# Design review: a nanobody against Immunity protein 10

The surface this nanobody covered on Immunity protein 10, from Flavobacteriales, comprised the face of a sheet, a neighbouring helix rich in hydrophobic residues, and the loops around them. All structures and outcomes here were computed, and none was measured experimentally.

Target: MDFIAKEISISDEGFGITISICQKEDKYNPNIDLSFEEIVNSMGKYILLQKTYAEDEFETDYYYFESHDKDNCGELDDYEIVLSHSEFIIKAPNFKYKIGIDSDSILFDELKQALQYFTKDKGKLIVL

Starting nanobody: EVQLVESGGGLVQAGGSLRLSCVASGIGLQPFYDAWYRQPPGNERDWVATIQKEVISQADSVKGRFTVSRDNAKNTLYLQMNSLEPEDTATYYCWDEVLEIWGQGTLVTVSS

Predicted structure:
Amino acid sequence: MDFIAKEISISDEGFGITISICQKEDKYNPNIDLSFEEIVNSMGKYILLQKTYAEDEFETDYYYFESHDKDNCGELDDYEIVLSHSEFIIKAPNFKYKIGIDSDSILFDELKQALQYFTKDKGKLIVL
Amino acid sequence: EVQLVESGGGLVQAGGSLRLSCVASGIGLQPFYDAWYRQPPGNERDWVATIQKEVISQADSVKGRFTVSRDNAKNTLYLQMNSLEPEDTATYYCWDEVLEIWGQGTLVTVSS
Repeated sequence: MDFIAKEISISDEGFGITISICQKEDKYNPNIDLSFEEIVNSMGKYILLQKTYAEDEFETDYYYFESHDKDNCGELDDYEIVLSHSEFIIKAPNFKYKIGIDSDSILFDELKQALQYFTKDKGKLIVL
Repeated sequence: EVQLVESGGGLVQAGGSLRLSCVASGIGLQPFYDAWYRQPPGNERDWVATIQKEVISQADSVKGRFTVSRDNAKNTLYLQMNSLEPEDTATYYCWDEVLEIWGQGTLVTVSS
């Protein structure tokens, strides 16, 4: 178990869909005098998936992954996701994350639908 | 050398919308430490919004009207501004906290 998620967000800003799974939610507040190191440390562990839509026939959709481990950031090419009500697992050639989640049926369905869309043309999704 | 370049500013009527872009060259934007600031004419630079791994924080004056997002494929930070008011008139700057650099700014003018 790499971490337990306390916050999951899904957004679609027209250019793409973004899914983030975070150990904790900490919002930047410029009225609080925190150092850069304190801000970074307050964010905790996380992963982020983003699918950016191709704008024309000369592009393809771009699949992006990042995490708190900066060496595990960049384009996704070959990956598998396993989702259950209690766990999210992503496996790629160079990394694997196993994340505890505590989803209710509404959050689970939203996450499942977003991941189905994310894996539609690339990667694999296994729902348990 | 890394540069941040804002674009999308211009003249818009009150109630209108604009989308600003900030493109990073060289080493891209850090995944979670980008912000928008604005400088109204004759005033100091004020914080507008920050995005941290898709978690958005906003100044009260723009809450519900402005949205920040990041396209990681294109190293581009966006500021979607809706329901613009004349008080939103300013030069808008993007800021990268990790690189500690500013963009050159893009002017937004909101008229009645």

Numbering runs sequentially along each chain, without an antibody scheme. Initially, the binder's CDR1 and CDR2 loops met around the target's Met43 and Tyr46, while CDR3 reached the target's Phe36. Binder framework residues 69–74 lay along the sheet. Each variant was compared with the template, meaning the best design up to that point.

## E54P and V55A

With E54P and V55A, predicted binding improved over the starting template. In CDR2, Glu54 had rested against the target's Thr18 and Leu48, whereas Pro54 sat on Ser20, Cys22 and Tyr46. Position 55 stayed peripheral, grazing the target's Asp26. The binder's Lys53 lost its hydrogen bond to the target's Met43 backbone.

A compact, uncharged ring plausibly suited this largely nonpolar patch better than a carboxylate, although neither replacement was tested alone. Both were carried forward.

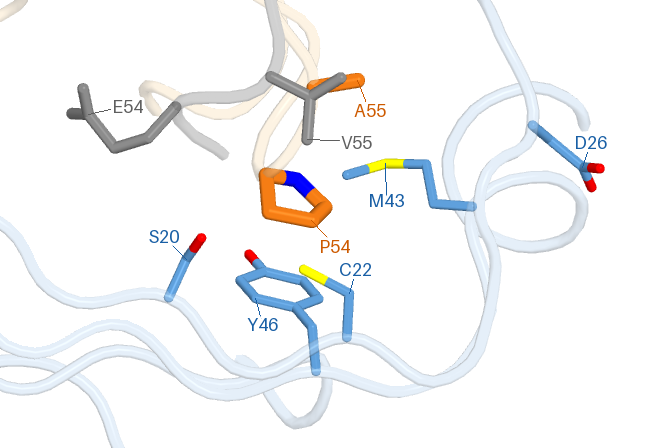
E54P and V55A near target Ser20, Cys22, Asp26 and Tyr46, with the old binder overlaid on the new pose, old side chains gray, new ones orange and target residues blue. Dashes in these pictures mark polar contacts in a single prediction; the text counts only contacts that most of the models share.

## F32L

F32L left predicted affinity about unchanged. In CDR1, Phe32 had leaned on the target's Met43, Tyr46 and Lys70, while the smaller leucine only brushed Val40, Met43 and Tyr46. The aromatic ring apparently contributed little. The template kept Phe32.

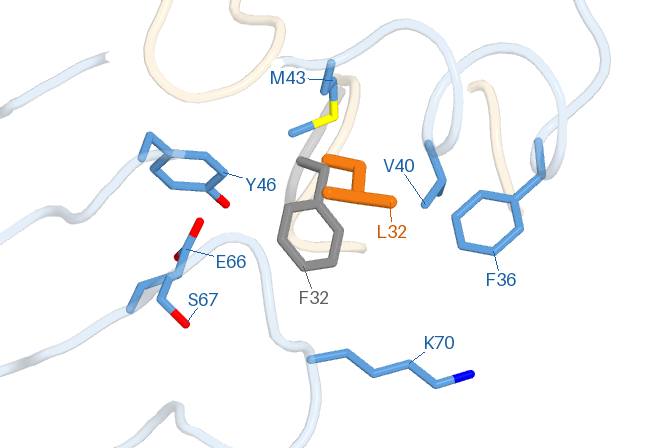
F32L beside target Val40, Met43, Tyr46 and Lys70.

## Q30R and Q52V

Under the Q30R and Q52V variant, interaction with the target was predicted to be favoured. Position 30 in CDR1 made no lasting contact as either residue. In CDR2, Gln52 had lain against the target's Met43, and Val52 settled on Ile39, which the binder's Tyr33 released.

Valine is a natural partner for a hydrophobic helix, but arginine might also have helped through long-range attraction to this acidic target. The pair entered the template with the credit undivided.

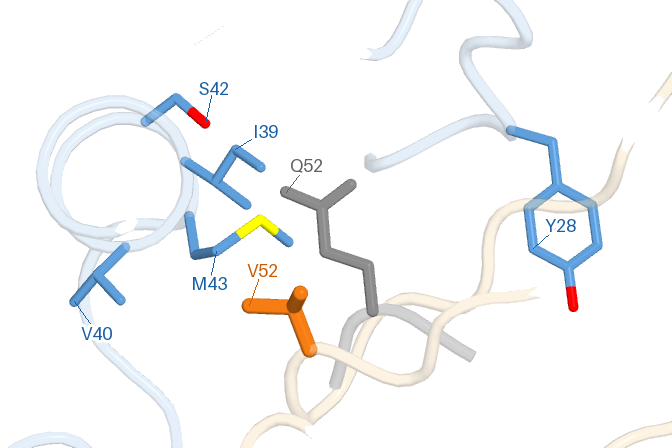
Q52V beside target Ile39 and Met43.

## E97Y

Once E97Y was introduced, the nanobody became a tighter binder in the model. This CDR3 position contacted the target's Phe36 before and after, and the binder's Asn72 lost a hydrogen bond to the target's Gln50. Phe36 is hydrophobic and has acidic sequence neighbours, so shedding a negative charge may have mattered more than gaining a ring. Tyr97 was retained.

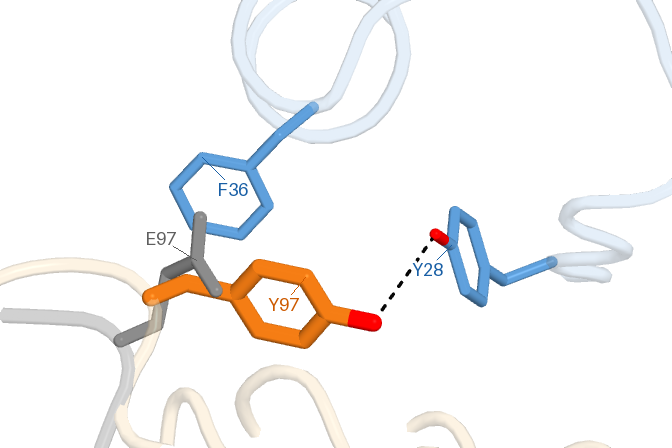
E97Y with target Tyr28 and Phe36.

## K53G

K53G improved computed binding over the template. Lys53 in CDR2 had pressed against the target's Met43 and Tyr46, whereas glycine only skimmed Tyr46, Leu48 and Glu66. Elsewhere, the binder's Tyr33 gained the target's Lys70, Asn72 recovered its hydrogen bond to Gln50, and Leu29 left the target's Tyr62.

Removing the side chain may have relieved crowding or allowed a more comfortable backbone turn. Gly53 joined the template.

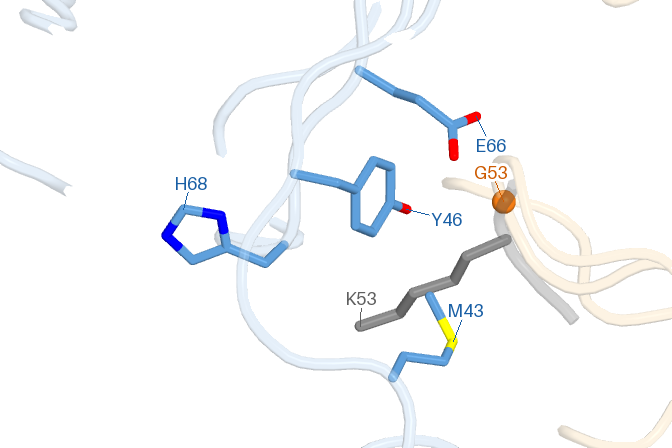
K53G near target Met43, Tyr46 and Glu66.

## G53V

G53V lowered predicted affinity sharply. Valine made firmer contact with the target's Tyr46 than glycine had, and the binder's Pro54 gained Met43, but its Tyr33 lost the target's Lys70. A branched side chain probably fitted poorly or strained the loop, outweighing the added contact. Gly53 stayed.

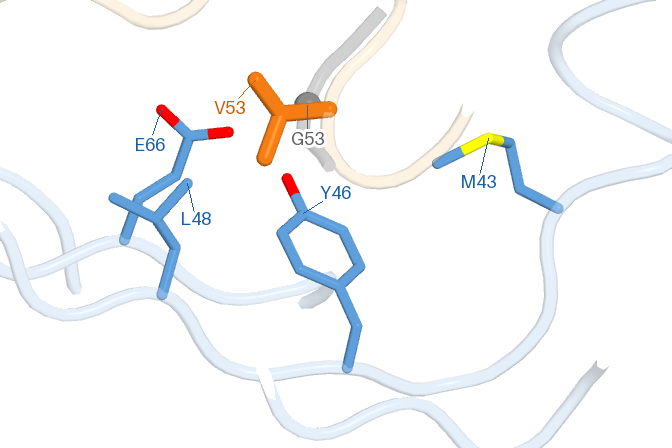
G53V among target Met43, Tyr46, Leu48 and Glu66.

## F32L and S57T

Under F32L with S57T, the modelled interaction was essentially unaffected. In this template, position 32 had no persistent target contact as either residue. Ser57 in CDR2 had touched the target's loop residues Tyr28 and Asn29, and threonine kept only Tyr28. Its extra methyl group brought no evident benefit, and neither replacement was adopted.

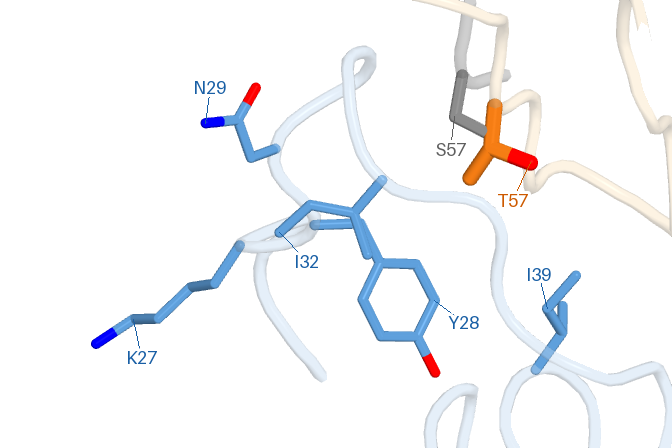
S57T beside target Tyr28 and Asn29.

## F32L and Q58Y

With F32L and Q58Y, the nanobody was predicted to be neither tighter nor weaker. Leu32 again stayed clear of the target. Gln58 had made no stable contact, and tyrosine merely grazed the target's Asn29, while the binder's Tyr33 lost Lys70. The new ring seemed too peripheral to bury much surface. The template was unchanged.

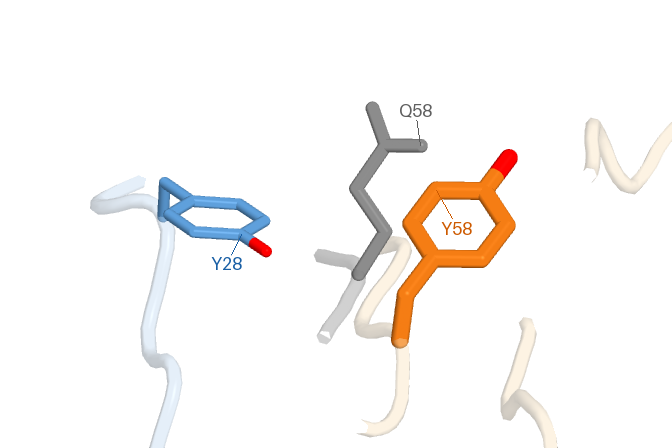
Q58Y with target Tyr28.

## S57T

With S57T alone, predicted binding held steady. Threonine kept neither of serine's contacts with the target's Tyr28 and Asn29, and the binder's Tyr33 lost Lys70. These contacts therefore appeared to be worth little. Ser57 remained.

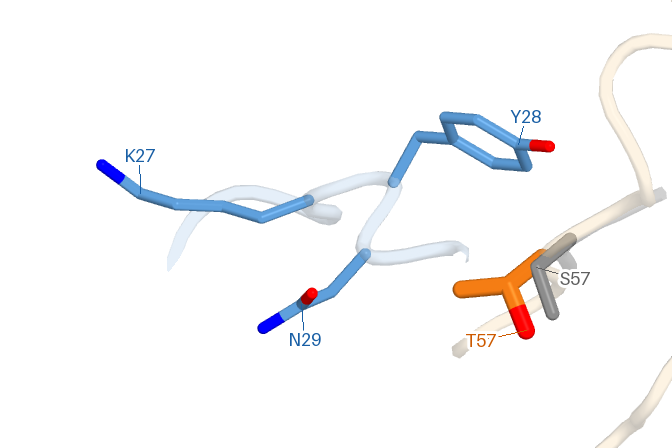
S57T near target Lys27, Tyr28 and Asn29.

## P31T and P54V

P31T and P54V together lowered computed affinity. Pro31 in CDR1 had nestled against the target's Glu66, Lys70 and Cys73, and threonine held none of them. Val54 preserved proline's contacts with the target's Cys22, Tyr46 and Leu48 and added Ser20.

The lost contacts pointed toward position 31, but removing either proline could have loosened its loop, so the cause remained unresolved. Both prolines stayed.

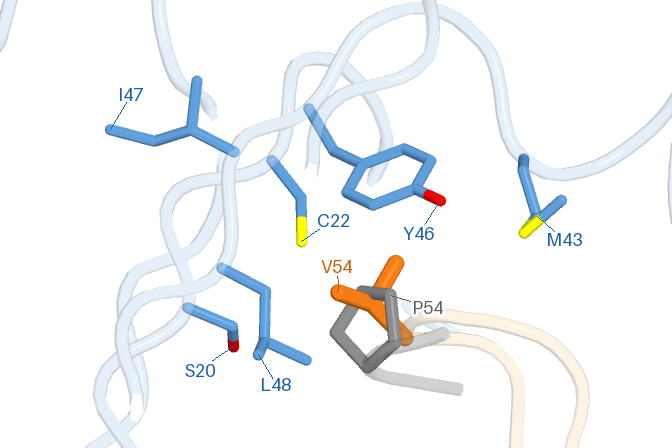
P54V against target Ser20, Cys22, Tyr46 and Leu48.

## G53A

Under the G53A variant, interaction was predicted to be disfavoured. Like glycine, alanine made only glancing contact, in its case with the target's Met43, Tyr46 and Glu66. The binder's Leu29 gained the target's Tyr62 and Tyr64, while Asn72 lost a hydrogen bond to Gln50.

Glycine had now outperformed lysine, valine and alanine. Since even a methyl group was costly, the site probably needed minimal bulk or glycine's backbone freedom. Gly53 was kept.

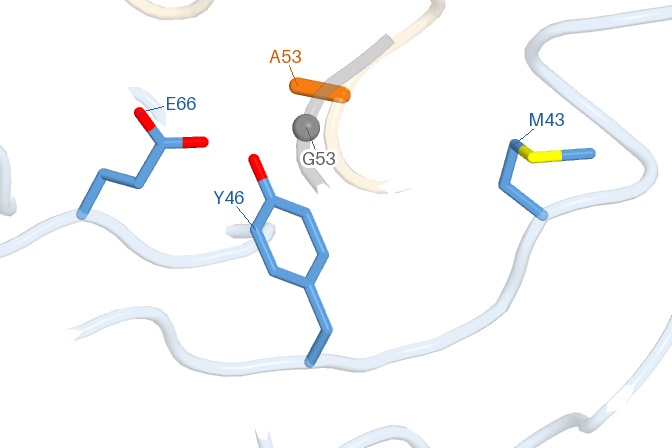
G53A near target Met43, Tyr46 and Glu66.

## S57N

Once S57N was introduced, the model bound about as tightly as before. Asparagine kept the target's Tyr28 and exchanged Asn29 for Pro30. The binder's Tyr33 and Trp47 lost the target's Lys70 and Ile32, respectively. This edge seemed to accept small polar residues interchangeably, and the template retained serine.

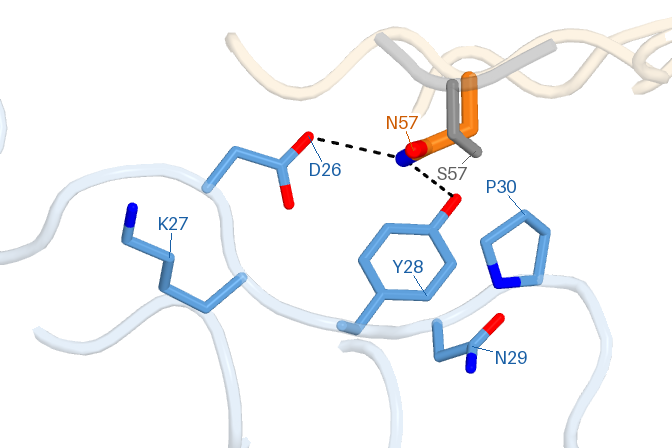
S57N beside target Tyr28, Asn29 and Pro30.

## D34L and S57T

With D34L and S57T, computed binding stayed level with the template. Position 34 in CDR1 did not engage the target as aspartate or leucine, so the added hydrophobicity found no partner there. Thr57 kept the target's Tyr28 but not Asn29. Several distant contacts shifted, including loss of a hydrogen bond from the binder's Asn72 to Gln50, without net effect. Neither replacement was kept.

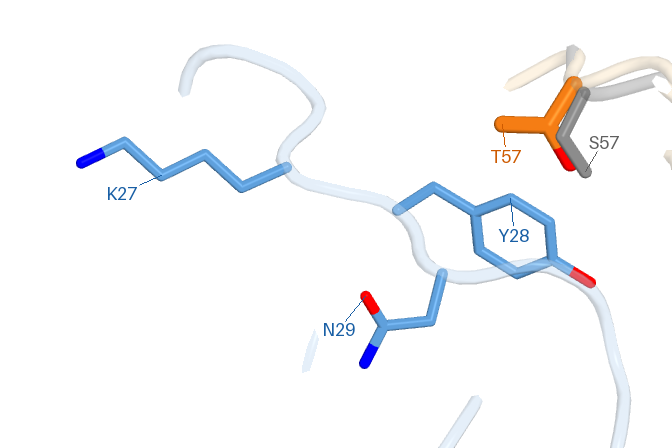
S57T with target Lys27, Tyr28 and Asn29.

## Q58M and Y97L

Q58M and Y97L kept predicted affinity roughly where it was. Met58, like glutamine, formed no lasting contact. Tyr97 in the template rested on the target's Phe36 and Ile39, which leucine touched only lightly. Tolerance of that looser fit suggested that the ring was dispensable, although Q58M accompanied the change. The template stood.

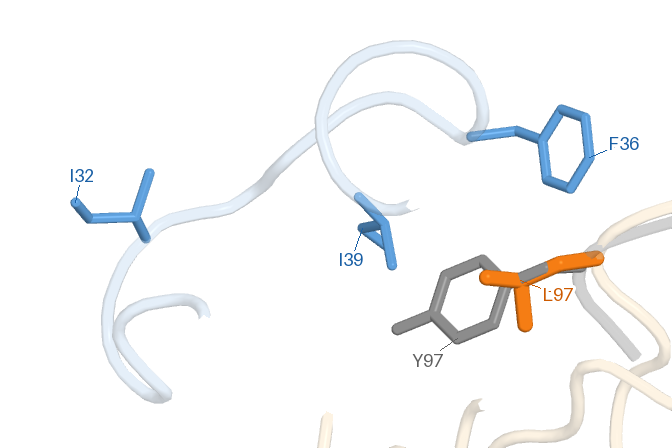
Y97L near target Ile32, Phe36 and Ile39.

## Y97K

Under the Y97K variant, the predicted interaction was largely unaffected. Lysine gave up the target's Phe36, kept Ile39 and hydrogen-bonded to the backbone of Leu34. CDR1 contacts also shifted: the binder's Phe32 gained the target's Phe36 and Met43, while Pro31 lost Glu66 and Cys73.

Aromatic, aliphatic and basic residues had all been tolerated, supporting the inference that E97Y helped mainly by removing glutamate. Tyr97 stayed.

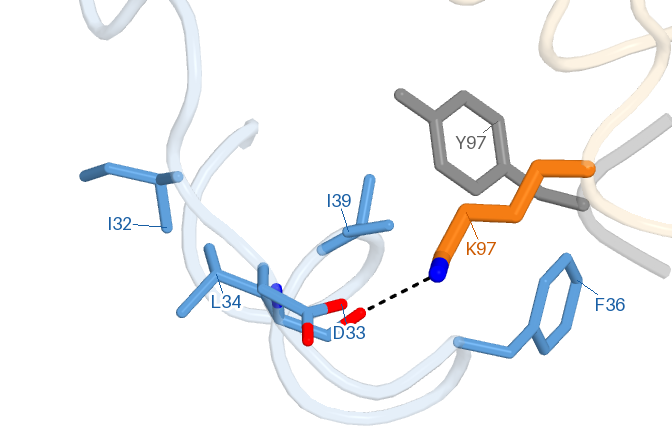
Y97K beside target Leu34, Phe36 and Ile39.

## V98P

Once V98P was introduced, the nanobody was expected to bind neither better nor worse. Both residues at this CDR3 position lay against the target's Phe36, so either small nonpolar side chain apparently sufficed. Val98 was retained.

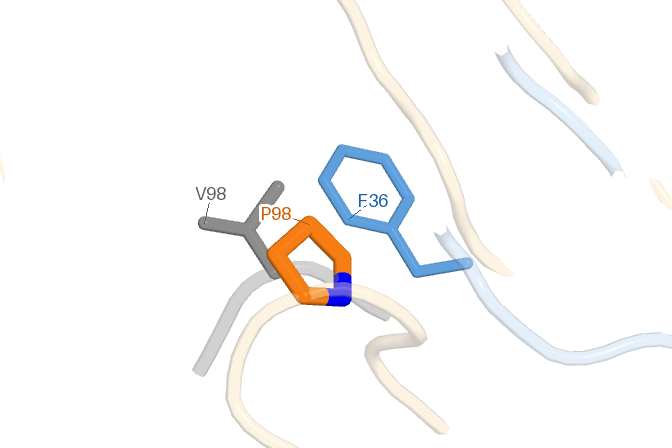
V98P against target Phe36.

## The final template

The best design overall was the one reached with K53G, carrying Q30R, Q52V, K53G, E54P, V55A and E97Y. It was predicted to bind far better than the start, and its interface was modelled with confidence.

Final nanobody: EVQLVESGGGLVQAGGSLRLSCVASGIGLRPFYDAWYRQPPGNERDWVATIVGPAISQADSVKGRFTVSRDNAKNTLYLQMNSLEPEDTATYYCWDYVLEIWGQGTLVTVSS

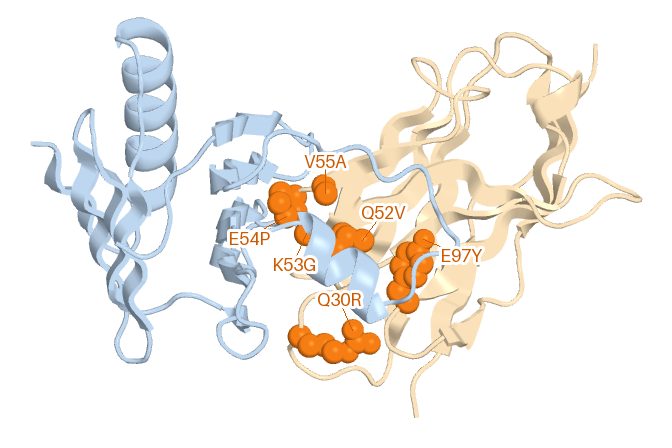
The whole final complex, with the target pale blue, the binder pale orange and side chains differing from the start as orange spheres.

## What this target wants

The predictions favoured a compact, uncharged CDR2. The binder's Val52 met the target's Ile39 and Met43, and Pro54 covered Cys22, Tyr46 and Leu48, though both arrived in paired replacements. The clearest preference was for glycine between them. In CDR1, Pro31 met the target's Glu66, Lys70 and Cys73, and Tyr33 met Phe36, Val40 and Lys70. In CDR3, a non-acidic residue at 97 and a small nonpolar one at 98 suited the patch around the target's Phe36.

The framework supplied the polar contacts. The binder's Arg70 backbone and Asn72 hydrogen-bonded to the target's Gln50, Asp71 hydrogen-bonded to Thr52, and Lys74 formed a salt bridge with Glu55. Alongside these, the binder's Ala73 and Tyr78 rested on the target's Tyr62 and Phe15, respectively. These positions were never varied, so their importance was inferred from structure alone.

The replacements tried at binder positions 32, 34, 57 and 58 offered no predicted gain. The predictions favoured avoiding a side chain at 53, glutamate at 97, and the joint loss of Pro31 and Pro54.